# Shaping a nanobody against a nucleotidyl transferase domain protein

The target is a polymerase nucleotidyl transferase domain-containing protein from Candidatus Marsarchaeota, possibly just one domain of it. Its site combines strands bearing aromatic and polar side chains with neighboring helices and loops, including a largely hydrophobic patch.

Target sequence: MEPLRTLKTLKAWRSLVDTIKTELKEHFEEMYVYGSVLTGRLTGSSDIDVILVCTNCNVTQAKIMAYQIIEKKIGYENSLLFDITVIKYENKHKPPYLWLLKGAQRIF

Starting nanobody (VHH): DVQLVESGGGLVQAGGSLRLSCAASGFTSSSGLAYWGRQAPGKGREWVSGIDLNLGPTYYADSVKGRFTISRDNAKNTLYLQMNNLKPEDTALYYCARLVLGQGQREYWGQGTQVTVSS

Predicted structure:
Amino acid sequence: MEPLRTLKTLKAWRSLVDTIKTELKEHFEEMYVYGSVLTGRLTGSSDIDVILVCTNCNVTQAKIMAYQIIEKKIGYENSLLFDITVIKYENKHKPPYLWLLKGAQRIF
Amino acid sequence: DVQLVESGGGLVQAGGSLRLSCAASGFTSSSGLAYWGRQAPGKGREWVSGIDLNLGPTYYADSVKGRFTISRDNAKNTLYLQMNNLKPEDTALYYCARLVLGQGQREYWGQGTQVTVSS
Repeated sequence: MEPLRTLKTLKAWRSLVDTIKTELKEHFEEMYVYGSVLTGRLTGSSDIDVILVCTNCNVTQAKIMAYQIIEKKIGYENSLLFDITVIKYENKHKPPYLWLLKGAQRIF
Repeated sequence: DVQLVESGGGLVQAGGSLRLSCAASGFTSSSGLAYWGRQAPGKGREWVSGIDLNLGPTYYADSVKGRFTISRDNAKNTLYLQMNNLKPEDTALYYCARLVLGQGQREYWGQGTQVTVSS
């Protein structure tokens, strides 16, 4: 993957997120984007940091499912730009995730 | 490779001040949260203060608001906790930590520095 193509794709992160969010919403309560895509301070090693919130799920299995959905919707190469973190609903209400999510953009 | 090293702890009289430092090295991601926690003897760990590495906002537990100030020096890759008007209940092992996105391991902890506040 060329570094210039990677940065161009990262600048268009909202389009990628818009493409994947509808199916993700069927499986997760909330979705947030965090990190350098929000600030615009992007490098070739940057990614699209996504935090997904679930209730009564297995976090490991939910993360695998999220990556499968992303790959299906935007292709394997684009899916590699995503870093998925899944947390349970109770963990969004206490530090450290309570504090982290105040700096995130809520998608749904 | 990843290392978080605290310093600046010690014995201080109630009402006094201390400044804790946490030198960080070996992190490849700058995304996430840096924070201070503490653990008093026989008690669970408590979150004290955090700073968002991406956007810069600071956060505090209610018990320390107005007395403690978190800050960072990006050039030195160092996190600070200025603790003023210390109380005996602030006595604890203080540790710095990172919540890091974009890496497989999300949480990193230092070994801690002891703060003891005498009455």

Residues are numbered sequentially along each chain, not by an antibody scheme. At the start, the binder's CDR1 and CDR2 loops meet target Y34, CDR3 reaches target D83 and T85, and binder L33, Y35, W47, Y59 and L99 gather around target P96 and W99.

Every structure here is computed, and every verdict on binding comes from a predicted score, not a measurement. Each step mutates the template, meaning the best design so far, and is compared with it.

## CDR3 and the strand around target D83

Q: What does Q103R do to the starting design?

A: It is predicted to strengthen binding, and the variant becomes the template. Q103 only grazes target D83. Arginine, longer and positively charged, forms a salt bridge with D83, lies against target Y67 and hydrogen-bonds to the backbone of target F82, while its own backbone bonds to D83. Nearby, binder G102 gains backbone hydrogen bonds to target K63 and T85, suggesting that the loop seats more firmly, although a few contacts elsewhere disappear.

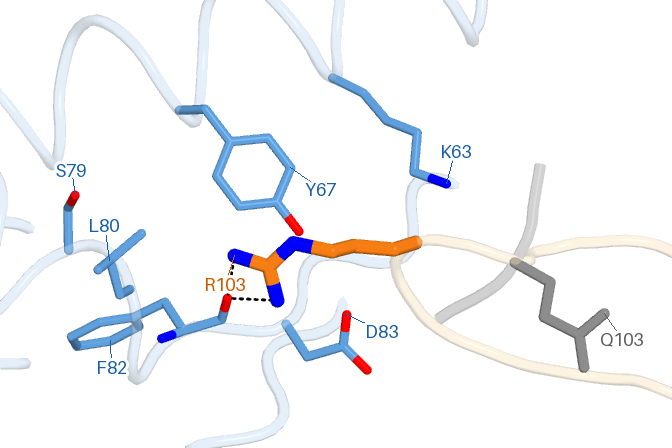
Q103R near target K63, Y67, F82 and D83, with the old binder laid onto the new pose, the old side chain gray, the new one orange and target residues blue. Only one of the repeated predictions is pictured each time, with dashes for its possible hydrogen bonds; the text goes by what most predictions agree on, which may be fewer bonds.

## The surfaces around target Y34, P96 and T85

Q: How does S31I+L55G compare with the template?

A: The pair is predicted to be tolerated, with no real change, and is not kept. I31 rests on target Y34, which serine hardly reaches, while G55 gives up leucine's contact with target G103. The gain and loss may cancel.

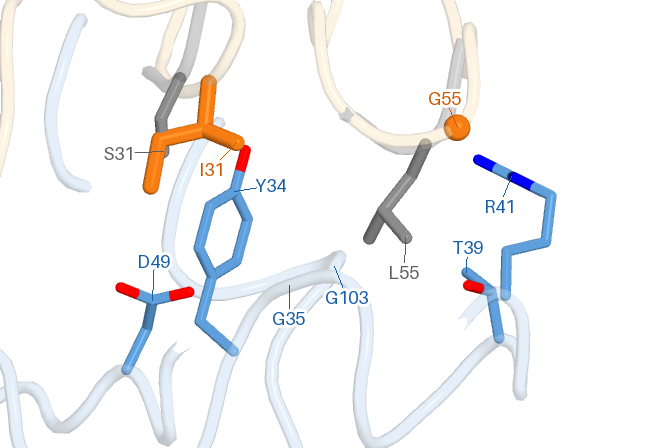
S31I+L55G with target Y34, T39, D49 and G103.

Q: What follows from swapping isomers in L99I?

A: The modelled interaction gets weaker, so leucine stays. Both side chains touch target P96 and Y97, so the local contacts do not explain the result. Binder N54 loses its hold on target Y34, hinting that branching closer to the backbone may shift the fit elsewhere.

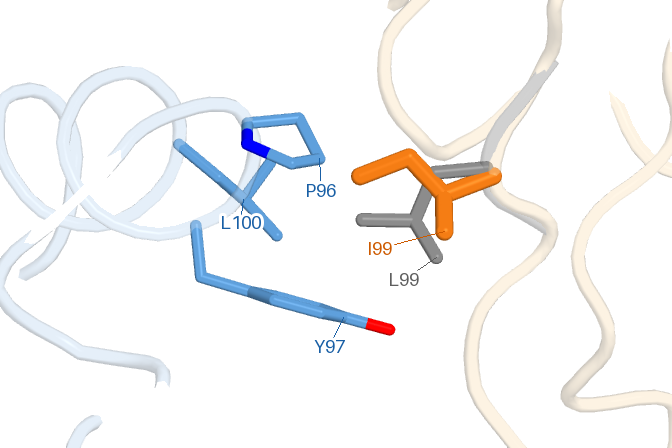
L99I beside target P96, Y97 and L100.

Q: How does Y35R+D52Y fare?

A: It is far inferior by the score. In the template, binder Y35 lies on target P96 and binder D52 hydrogen-bonds to target Y34. The variant cannot be placed reliably. A charge beside proline or extra bulk beside tyrosine could be responsible.

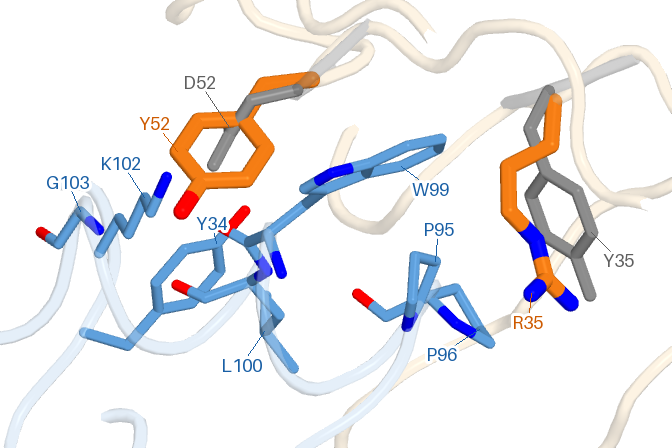
Y35R+D52Y laid onto the template's pose, with target Y34, P96 and W99.

Q: What is the effect of Y59R+E107R?

A: It is expected to reduce affinity sharply. Binder Y59 covers target W99 and K102 and bonds to the W99 backbone, whereas binder E107 merely brushes target Y97. The model leaves the variant's position uncertain, and this step cannot separate losing the ring from adding positive charge.

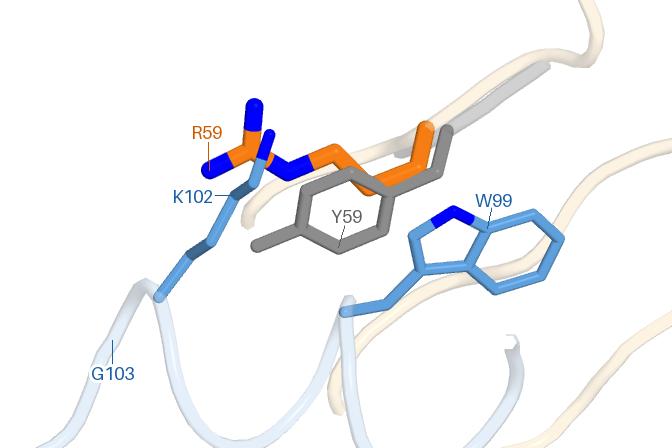
Y59R with target W99, K102 and G103.

Q: What happens when two glycines change in G50S+G102N?

A: The pair is predicted to be very damaging, and no dependable pose emerges. Binder G50 sits at the edge of target W99, and G102 bonds through its backbone to target K63 and T85. Either position may need glycine's small size or backbone freedom.

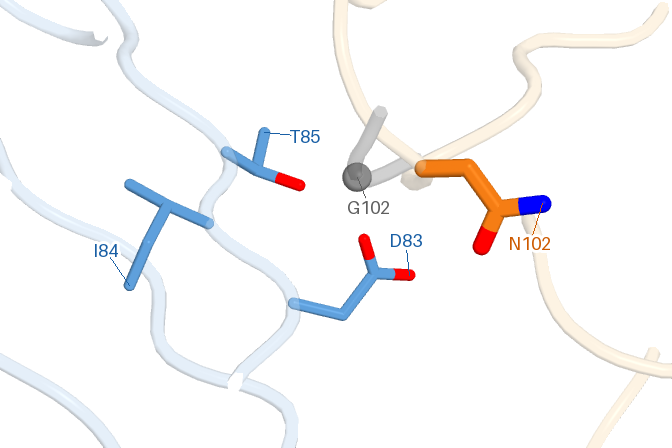
G102N laid onto the template's pose, near target D83, I84 and T85.

Q: What does E107M do?

A: It is predicted to weaken binding greatly. Glutamate's marginal contact with target Y97 does not explain this, and the methionine variant has no trustworthy placement. The negative charge may help organize CDR3.

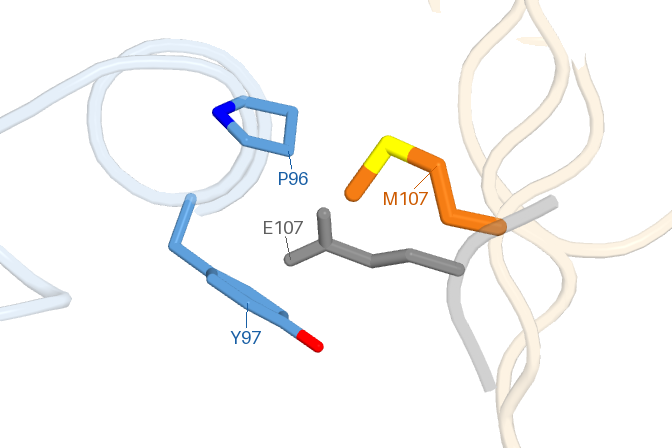
E107M beside target P96 and Y97.

Q: How does the design respond to Y59L?

A: The modelled interaction gets much weaker. Leucine still meets target W99 but loses the hydrogen bond to its backbone and the contact with target K102. Hydrophobicity alone seems a poor substitute for tyrosine's broad ring and hydroxyl.

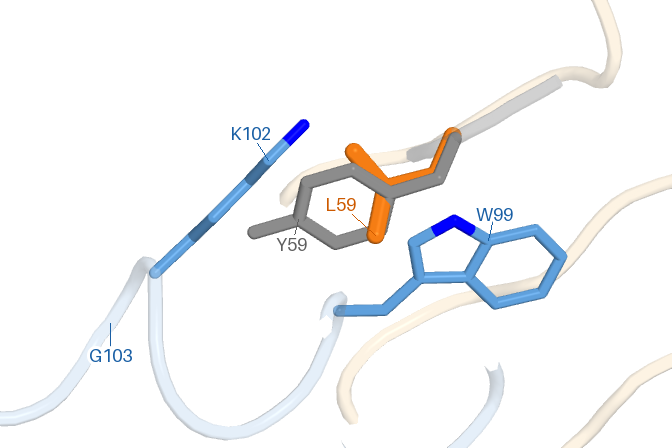
Y59L among target W99, K102 and G103.

Q: Where does L55F+R103K stand against the template?

A: By the score, it is far inferior. F55 keeps leucine's contact with target G103 and adds target Y34 and T39. K103 retains the backbone bond to target D83 but loses the salt bridge and the contacts with target Y67 and F82. Those losses make lysine the likelier cause: it has arginine's charge without its flat, multiply bonding tip.

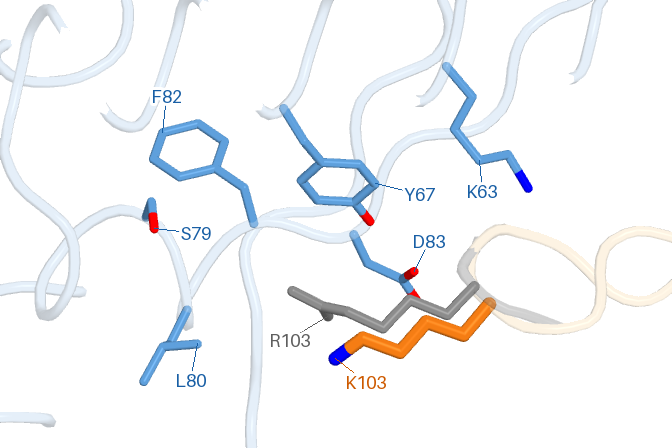
R103K with target Y67, F82 and D83.

Q: What comes of the aromatic pair G32F+R103Y?

A: It is expected to reduce affinity. F32 trades glycine's backbone hydrogen bond to target Y34 for packing against it. Y103, like lysine, keeps only the backbone bond to target D83. This again fits a preference for arginine, though neither mutation is isolated.

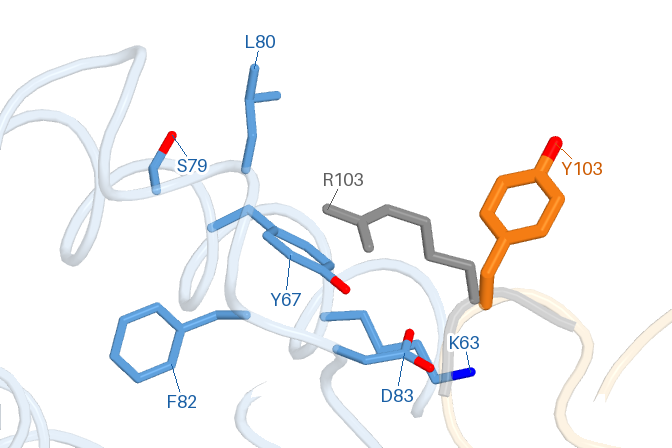
R103Y near target Y67, F82 and D83.

Q: What does D52M+E107F bring?

A: The combination is predicted to be severely damaging, with no clear bound arrangement. Methionine cannot reproduce aspartate's hydrogen bond to target Y34, and phenylalanine removes the acid near target Y97. Either loss could matter.

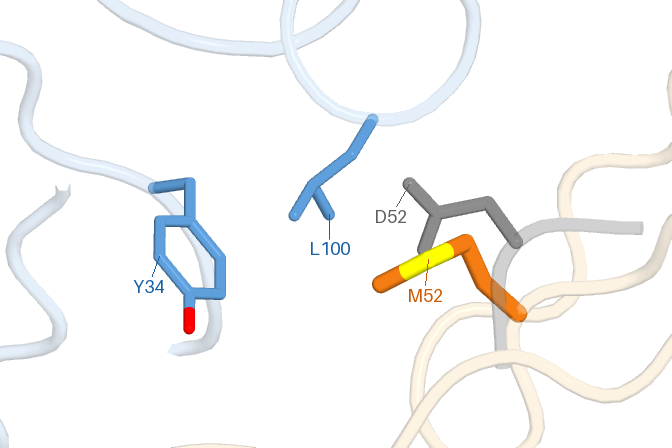
D52M beside target Y34 and L100.

Q: How does S31G+L99F turn out?

A: Binding is predicted to weaken greatly, and the variant's contacts are uncertain. Binder S31 scarcely meets target Y34, while L99 sits against target P96 and Y97. Given the L99I result, a poor fit for the larger ring is plausible, but S31G may contribute.

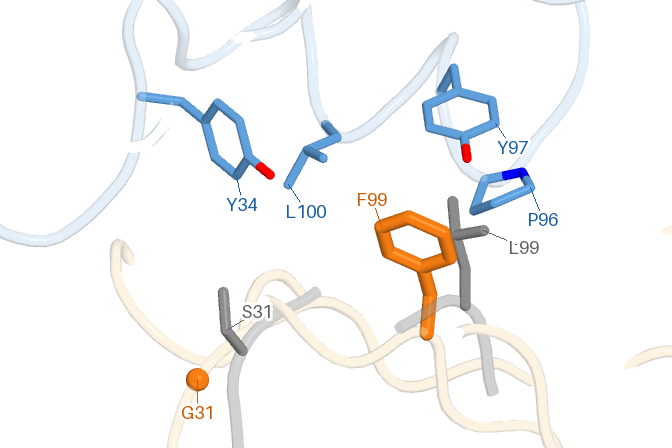
S31G+L99F with target Y34, P96, Y97 and L100.

Q: What does E107R do on its own?

A: It is expected to reduce affinity steeply, again without a reliable pose. This mutation alone could therefore account for the Y59R+E107R result. Since neutral methionine and positive arginine both fare badly, the acid appears to matter more than its faint contact with target Y97 suggests.

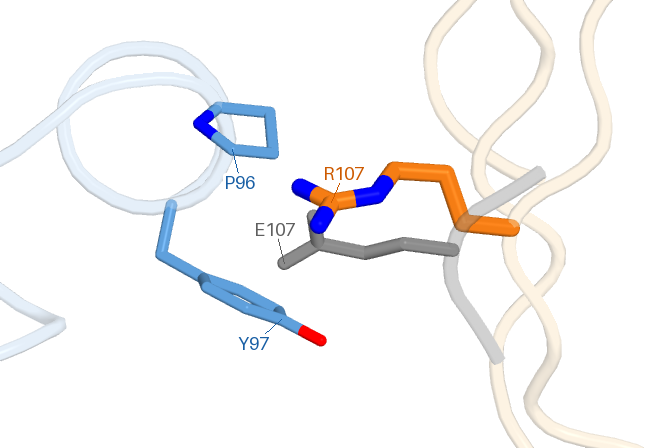
E107R next to target P96 and Y97.

## The CDR3 tip between target Y34 and T85

Q: What is the result of L101F+G102Y?

A: The modelled interaction becomes far weaker. F101 preserves leucine's contacts with target Y34, T85 and L100 and adds target D49. Y102, however, loses glycine's backbone bonds to target K63 and T85, and binder Q105 loses its bonds to target K63 and V86. A bulky residue at 102 probably pushes the loop off the strand.

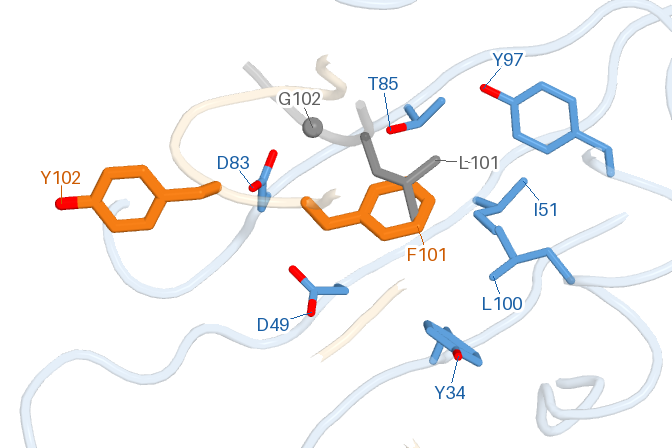
L101F+G102Y with target Y34, D49, D83, T85 and L100.

Q: How does G102W+Q105R compare?

A: It is predicted to be highly damaging, and the binder finds no convincing placement. Both original residues hydrogen-bond to target K63 and contact target T85, and Q105 also bonds to the backbone of target V86. Tryptophan may crowd this network, and arginine may be repelled by K63.

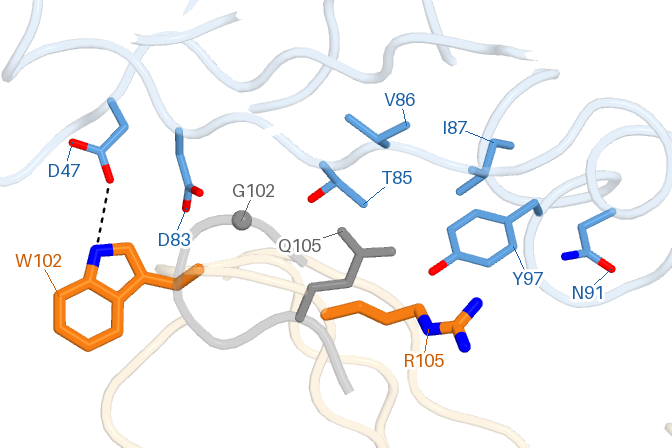
G102W+Q105R near target D83, T85, V86 and Y97.

Q: What happens with L101Y+E107I?

A: The variant is markedly inferior by the score, and its pose is unresolved. Tyrosine may fit poorly where leucine nestles among target Y34, T85 and L100. Yet losing binder E107 is costly in the single mutants, so this step says little about L101Y itself.

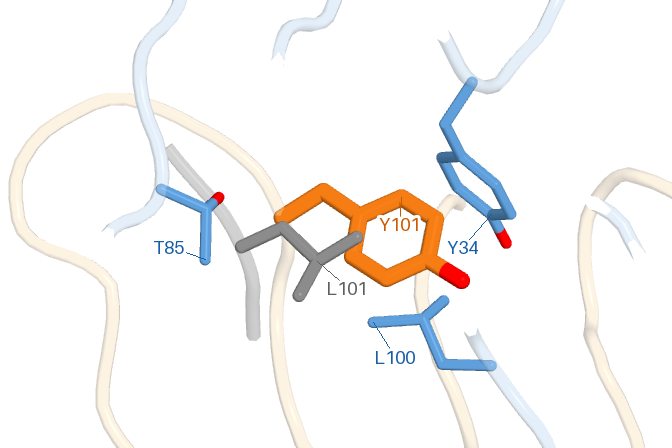
L101Y laid onto the template's pose, with target Y34, T85 and L100.

## The binder loops flanking target Y34 and L100

Q: What is the effect of L33I+N54V?

A: The pair is predicted to be advantageous, and both mutations join Q103R in the template. I33 keeps leucine's contacts with target P96, W99 and L100. V54 stays against target Y34 and G35 without asparagine's hydrogen bond, so that bond looks dispensable. Binder Y35 gains target W99, while binder Y59 loses target K102. A snugger nonpolar fit is plausible, but neither mutation can take sole credit.

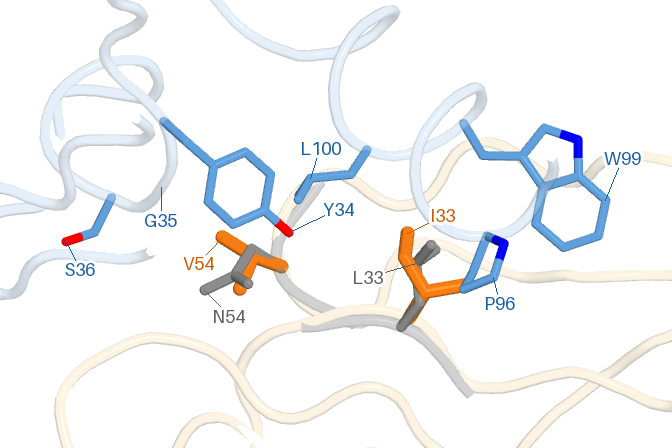
L33I+N54V with target Y34, G35, P96, W99 and L100.

Q: How does L55F+P57S fare?

A: It is expected to enhance affinity and becomes the template. Leucine touches target Y34 and G103, and the larger ring extends that coverage to target L38 and T39. Binder G32 also regains a backbone bond to target Y34, while binder L101 leaves target T85. Neither residue at binder position 57 makes lasting contact, though serine could relax the loop. F55 is the likelier contributor, which adds to the suspicion that lysine is the problem in L55F+R103K.

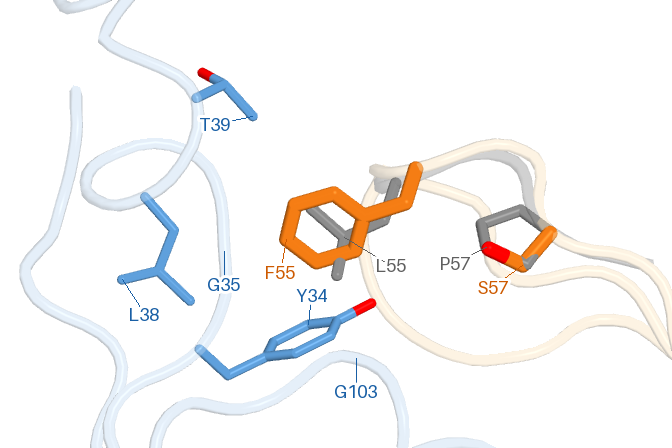
L55F+P57S with target Y34, L38, T39 and G103.

Q: What follows from L101E+G102Y?

A: It is predicted to weaken binding drastically, so the template stands. E101 gives up leucine's packing with target Y34 and L100 and hovers near target D47, D49 and D83, where like charges probably repel. Y102 again forfeits the backbone bonds to target K63 and T85, and binder G32 and D52 lose their grip on target Y34.

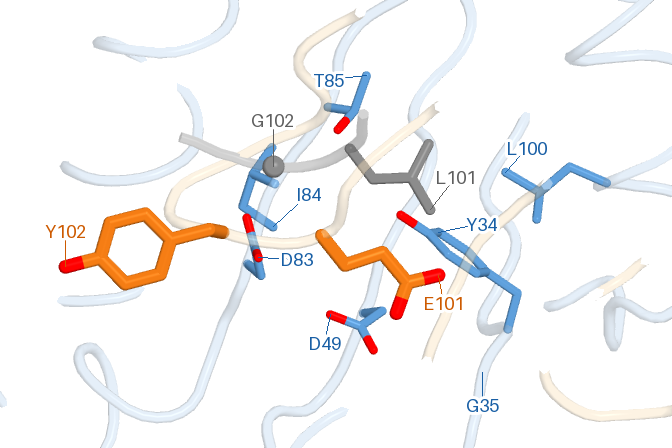
L101E+G102Y among target Y34, D49, D83, T85 and L100.

## The whole interface

The best design carries L33I+N54V+L55F+P57S+Q103R. It is far superior to the start by the score, and its interface is predicted with confidence.

Final sequence: DVQLVESGGGLVQAGGSLRLSCAASGFTSSSGIAYWGRQAPGKGREWVSGIDLVFGSTYYADSVKGRFTISRDNAKNTLYLQMNNLKPEDTALYYCARLVLGRGQREYWGQGTQVTVSS

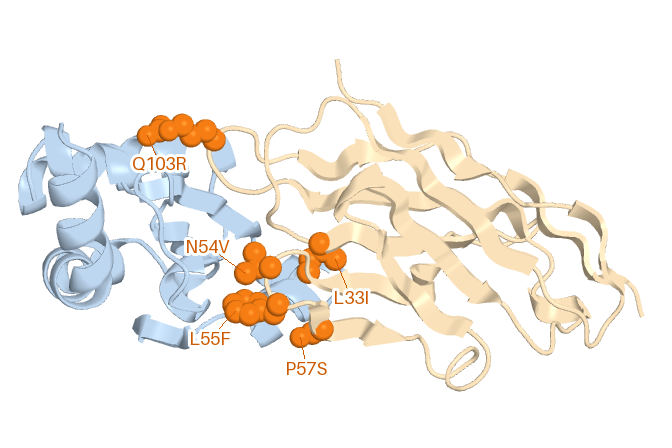
The final complex, with the target pale blue, the binder pale orange and side chains that differ from the start as orange spheres.

On the target's patch from P95 to L100, the predictions favor a fitted hydrophobic cover of binder I33, Y35, W47, Y59 and L99, with tyrosine preferred to leucine at 59 and leucine to isoleucine at 99. Around target Y34, they favor hydrogen bonds from binder D52 and the G32 backbone, flanked by nonpolar V54 and L101 and an aromatic F55 that reaches target L38 and T39.

Along the target strand from D83 to V86, they favor binder G102 for its backbone bonds, Q105 for its hydrogen-bonding amide and R103 for its reach to target Y67. That arginine keeps its backbone bond to target D83 in the final model, though the salt bridge is no longer seen. Binder E107, finally resting on target P96, is best left acidic. The predictions argue against bulk at binder position 102, against replacing R103 or E107, and, more tentatively, against an acid at 101 facing the target's aspartates.